# Editing a two-helix minibinder against a Rap1a domain protein

The target was a Rap1a immunity protein domain-containing protein from Pseudomonadota, and the sequence used may be just one domain of it. Its binding site ran along a helix and extended onto neighbouring helices and loops.

Target sequence: MNLFRKLMFILLFSGLLNSNAVLAEDEPEILSAGELLASCEEGYAPGAPNQYCMRYVFGLVQTVLGLQQADGSAPIFCIDPQVVRLEAATENVMAYLRSQSSRANDEAQIIVVEALNKNYPCPATGGQI

The binder had 67 residues, arranged as an N-terminal loop and two helices.

Starting binder: QLQYLQVLPDEEELVERFIEKLEEKVPELVEEHRREGRKESSEAILLRMADIGFQIFLETEREIEAQ

A model of the two together, with the target as the first chain:
């Protein structure tokens, strides 16, 4: 997926993909952390992550929130969708991905969930309140 | 009903289709793994299920691209 977009920017900078993106990614498998970060960095401007990066983060956040609700087990991260904006969550994920460059071959979802856990921790049982 | 983050700009169809698939699939995944899945920590189970859920997202994305 991300390789298709990188290939497109060269050949079809005005909206078409270039052919070197065909190198790899017909597989519908798990995106690597390095591939995700590279895609997120394309055309990035602070406060305005690109749509592809935001799509990835949105999909993962919603999946985990749904699983946490349905499973009833202790949540991995605690995002209030009425408070946390996707753009902010996406930028926090990007910052964490950059900090984890030695794990570029890890599955992206593992690293992204770690980022969300660190940035949006759940209150301890009872907490200090 | 699943609460979700603010809709992605210009991707409302992707979001709606994904949420529909997710709402249908997640209860099945949780029940399956509770009954027959591997006994791991709750965190490990959620990460494994998140991978399956993200595969649903990728499938939805491919369906949109095929239109």
């Amino acid at each position: 997926m991300n390789l298709f977009r990188k290939l497109m920017f060269i050949l079809l900078f005005s909206g078409l993909l270039n052919s070197n993106a065909v190198l790899a990614e017909d597989e519908p498998e798990i995106l690597s952390a390095g591939e995700l970060l590279a895609s997120c960095e394309e055309g990035y401007a602070p406060g305005a992550p690109n749509q592809y990066c935001m799509r990835y983060v949105f999909g993962l956040v919603q999946t985990v929130l749904g699983l946490q609700q349905a499973d009833g087990s202790a949540p991995i991260f605690c995002i209030d969708p009425q408070v946390v904006r996707l753009e902010a969550a996406t930028e926090n994920v990007m910052a964490y991905l950059r900090s984890q460059s030695s794990r570029a071959n890890d599955e992206a979802q593992i690293i992204v969930v770690e980022a969300l856990n660190k940035n949006y921790p759940c209150p301890a049982t009872g907490g200090q309140i | 009903q699943l609460q979700y983050l603010q809709v992605l700009p210009d991707e409302e169809e992707l979001v709606e289709r994904f949420i529909e698939k997710l709402e249908e699939k997640v209860p099945e995944l949780v029940e399956e793994h509770r009954r027959e899945g591997r006994k791991e920590s709750s965190e490990a189970i959620l990460l494994r299920m998140a991978d399956i859920g993200f595969q649903i997202f990728l499938e939805t994305e491919r369906e949109i691209e095929a239109q």

All structures and outcomes here were computed, and none was confirmed by experiment. Each variant was compared with the best design up to that point, called the parent sequence.

## Helix 2 and the N-terminal loop

L46I+D51P, both in binder helix 2, was predicted to bind far better and became the parent sequence. L46 had touched target L67 and I76, and isoleucine added V64 and Q68. Proline gave up the aspartate's hydrogen bond to target Q109 but still lay against it. Closer nonpolar packing may have outweighed that loss and the loss of the binder loop's hydrogen bonds to target Q62, though neither edit was tested alone.

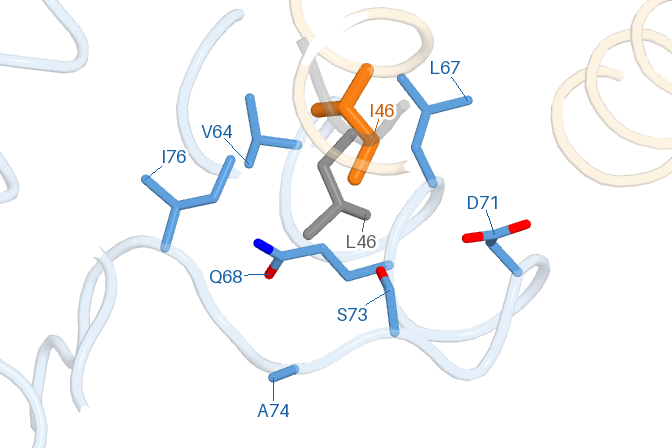
L46I, with the old side chain gray, the new one orange and target residues, including V64, L67, Q68 and I76, blue. Throughout, dashed lines are the polar contacts of just the one model drawn; a bond that most other predictions lack is treated as absent in the text.

With L2H+I46W, the modelled interface deteriorated. In the loop, L2 had grazed target Q62, and histidine found no steady partner. Tryptophan met the same target residues as isoleucine, V64, L67, Q68 and I76. Its bulk may have fitted that patch poorly, but the loop edit could also have contributed.

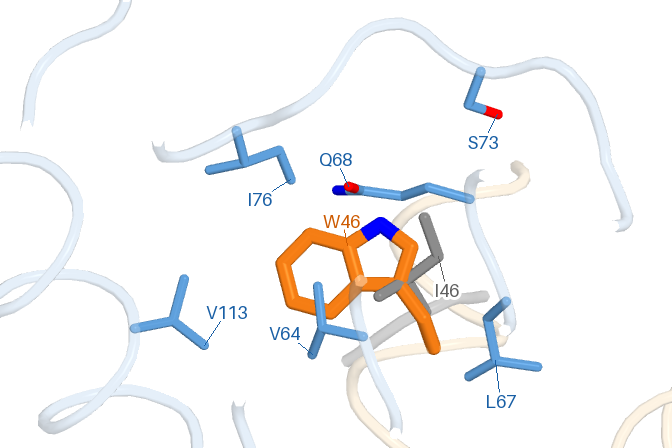
I46W among target V64, L67, Q68 and I76.

The loop edit Y4Q left predicted binding about the same. Tyrosine had only brushed target Q62 and P81, and glutamine brushed P81, so there was apparently little to lose.

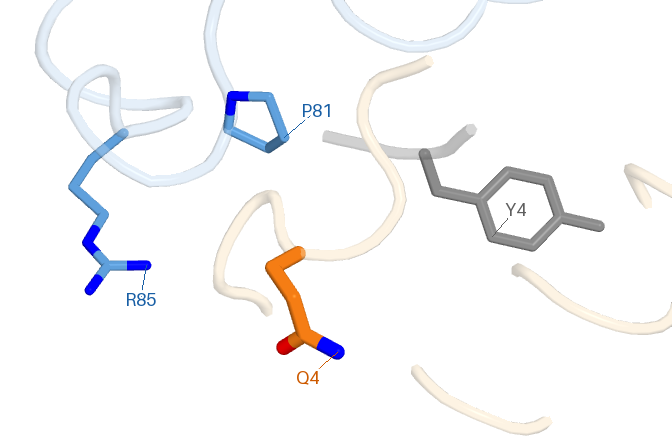
Y4Q near target P81 and R85, with the old binder laid onto the new pose.

L8D, further along the loop, was expected to be a stronger binder and was carried forward. Leucine had made marginal contact with target M54 and L86, while aspartate had no steady partner. A charge may suit a largely exposed position, but the contacts did not explain the gain.

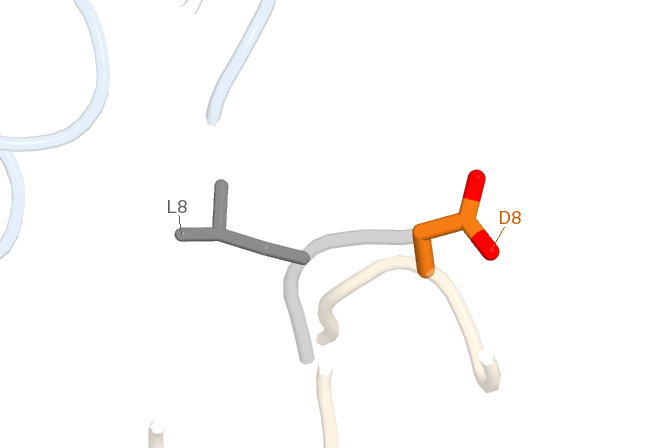
L8D, with the old binder superimposed on the new pose.

## The face along the target's central helix

A50Y, in helix 2, was predicted to bind far worse. Alanine had rested on target L60, whereas tyrosine also reached T63, V64 and Q109. The binder shifted, and its loop lost contacts with target F58 and P81. The ring probably needed more room than the original pose allowed.

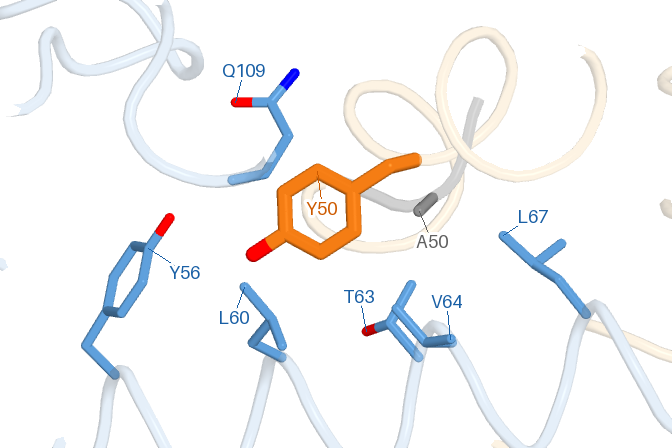
A50Y among target L60, T63, V64 and Q109, with the old binder laid onto the new pose.

Y4H+E61D made no appreciable difference to predicted binding. Histidine lay against target F58 and Q62, as tyrosine did in this parent sequence. Near the end of helix 2, aspartate lost the glutamate's packing against target R55 but preserved the salt bridge, so both replacements seemed to retain the essential chemistry.

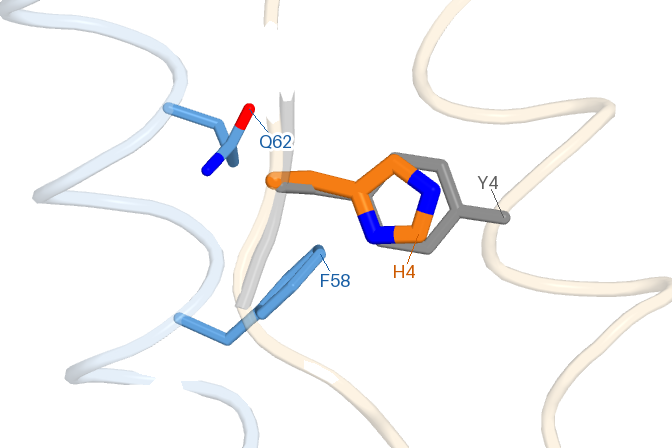
Y4H beside target F58 and Q62.

## The far end of helix 1

After E36V, the modelled interface was neither better nor worse. Neither side chain touched the target steadily, which would explain why exchanging a charge for a hydrophobic group mattered so little.

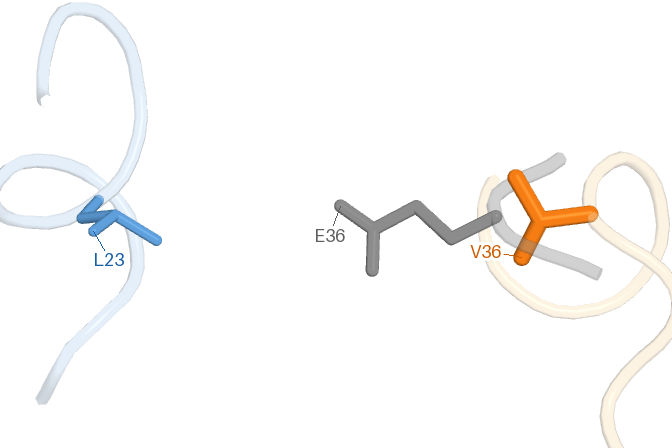
E36V with target L23.

R34K was predicted to bind about as well as the parent sequence. Arginine had formed a salt bridge with target D71 and a hydrogen bond to its backbone, and lysine kept neither. These bonds may have been worth little, as often happens where water competes for polar groups.

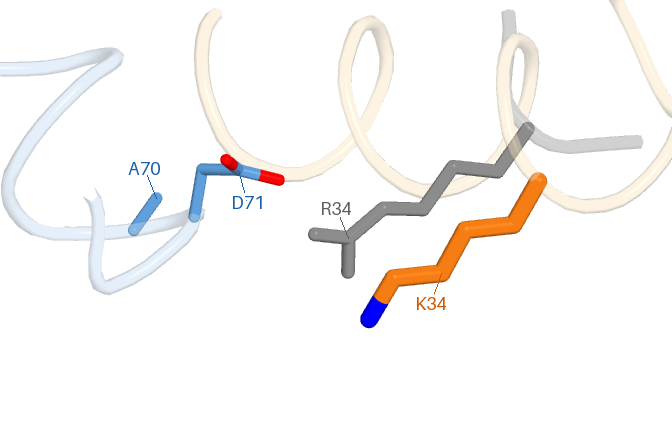
R34K near target A70 and D71.

## Hydrophobic contacts of the loop and helices

L5A+F54Y was expected to be a weaker binder. In the loop, L5 had nestled among target F58, I79, P81, V84 and L86, and alanine held none of them. In helix 2, F54 had contacted target Y52, R55 and Y56, while tyrosine kept only Y56. Vacating the hydrophobic patch was a plausible cause, although the two losses could not be separated.

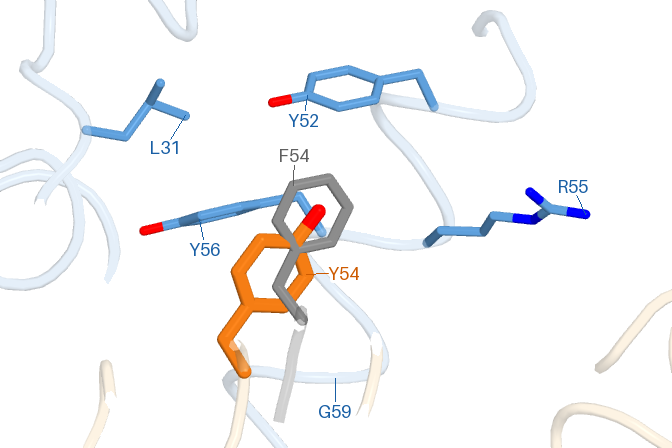
F54Y beside target Y52, R55 and Y56.

V30E+F57L, one edit in each helix, left predicted binding essentially unchanged. Valine had touched target A70 and D71, and glutamate retained only A70. Leucine covered target R55 and F58 as phenylalanine had, suggesting that binder position 57 did not need a ring.

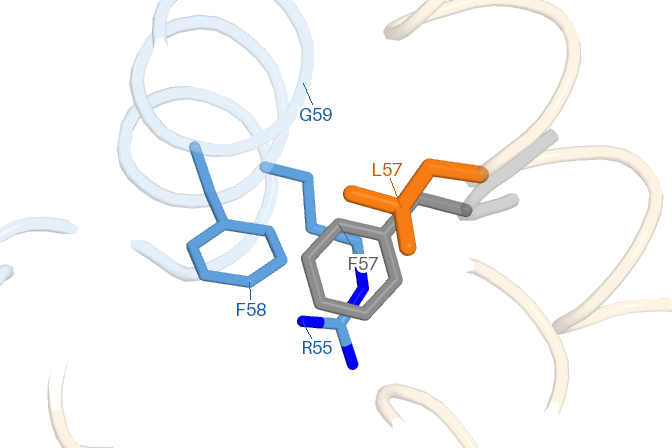
F57L with target R55, F58 and G59.

With P51S+Q55F, both in helix 2, the modelled interface deteriorated sharply. Proline had sat against target P28, I30 and Q109, whereas serine only skimmed Y56 and Q109. Phenylalanine kept the glutamine's packing against target P28 and E29 but could not hydrogen-bond to the E29 backbone. Either loss, or both, could have been responsible.

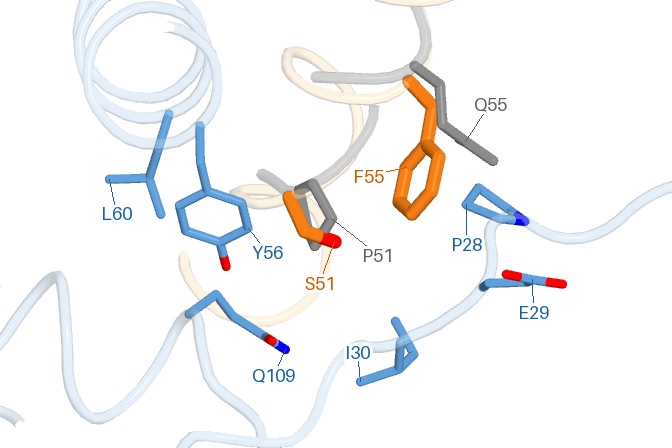
P51S+Q55F near target P28, E29, I30 and Q109.

A50V+E61Y, in the same helix, was predicted to bind much worse. Valine added target Q109 to the alanine's contact with L60, and tyrosine stayed against target R55 without the glutamate's salt bridge. Crowding at binder position 50 would agree with A50Y, but the missing negative charge may have mattered too.

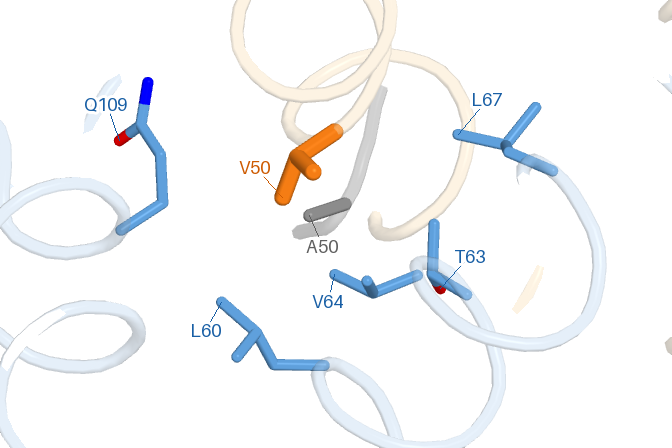
A50V among target L60, T63, V64 and Q109.

F54V was expected to be neither a stronger nor a weaker binder. Valine let go of target Y52 and R55, kept Y56 and picked up L60. Binder L14 also gained contact with target R55, so redistributed packing may have compensated for the missing ring.

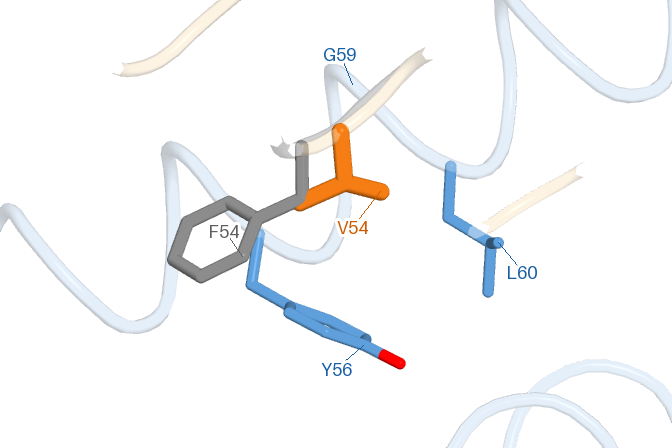
F54V near target Y56, G59 and L60, with the old binder superimposed on the new pose.

## Around target F58 and the neighbouring loop

Y4L+S42T was predicted to bind worse. Leucine kept the tyrosine's contact with target F58 but not Q62. In helix 2, threonine preserved the serine's hydrogen bond to target D71 and also touched S73. Binder L5 lost target P81 and V84, hinting at a less well seated loop, though either edit could have caused that.

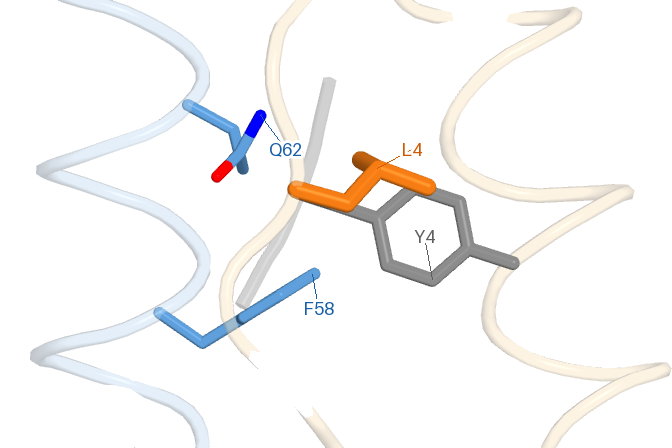
Y4L beside target F58 and Q62.

Q6S+E23K gave a modelled interface that had deteriorated. Glutamine had lightly touched target P81 and L86, serine had no steady partner, and position 23 in helix 1 had none before or after. These contacts explained little, but binder L2, Y4 and L5 each lost some packing, so the effect may have been indirect.

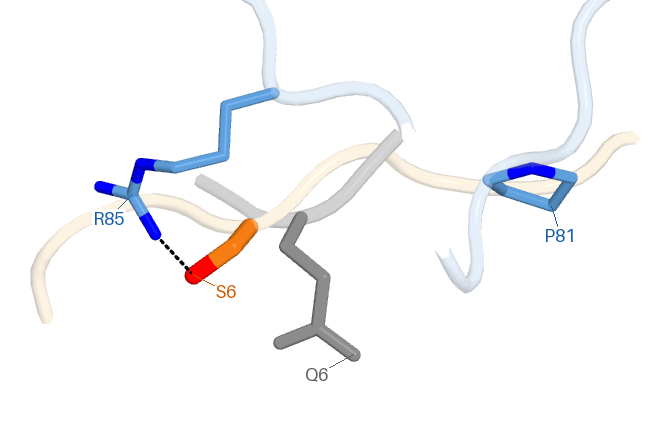
Q6S near target P81 and R85.

V15A+F57I, one edit in each helix, was expected to be a stronger binder and became the parent sequence. Both smaller side chains kept their target partners, F58 for A15, and R55 and F58 for I57. In the binder loop, Q3 gained contact with target P81, while Q6 met target R85 and formed a backbone hydrogen bond with V84. Less bulk around target F58 may have let the loop settle, but neither edit could be credited alone.

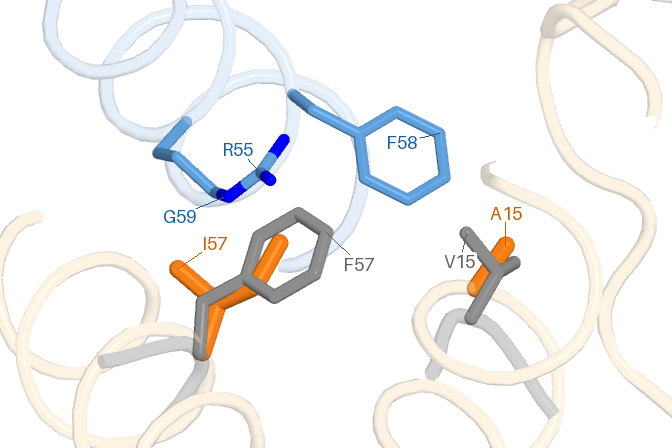
V15A+F57I with target R55, F58 and G59.

## The whole interface

The best design combined L8D+V15A+L46I+D51P+F57I. It was predicted to bind far better than the start, and its interface was modelled with confidence.

Final binder: QLQYLQVDPDEEELAERFIEKLEEKVPELVEEHRREGRKESSEAIILRMAPIGFQIILETEREIEAQ

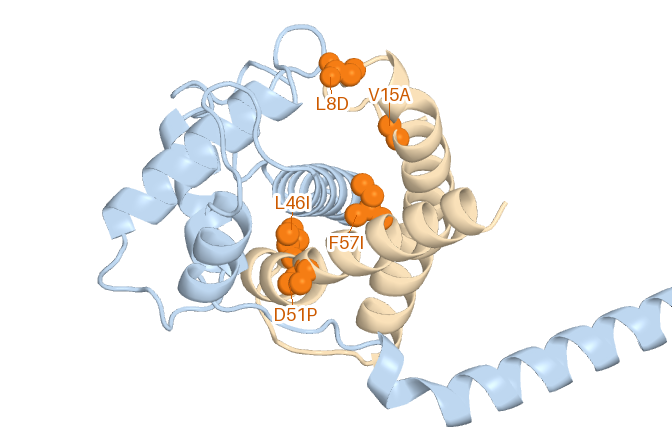
The final complex, with the target pale blue, the binder pale orange and side chains that differ from the start as orange spheres.

The predictions favored compact nonpolar side chains along the binder's helices. These were isoleucine at 46 against target V64, L67 and Q68, proline at 51 against target P28, I30 and Q109, and alanine at 15 with isoleucine at 57 around target F58. The evidence for all four came from paired edits.

In the binder loop, they favored leucine at 5 in the patch formed by target F58, I79, V84 and L86, with the backbone of Q6 bonded to target V84 and L86. Aspartate was preferred to leucine at binder position 8, where it finally formed a salt bridge with target R85 despite the like charge of nearby E87. Either acidic residue served at binder position 61, opposite target R55, and positions 30, 34, 36 and 54 each tolerated a substitution.

The predictions argued most clearly against bulk at binder position 50, where alanine fared best. Less certainly, because the edits were paired, they disfavored tryptophan at 46, shortening L5 or Q6, replacing P51 and Q55 together, and removing the negative charge at 61.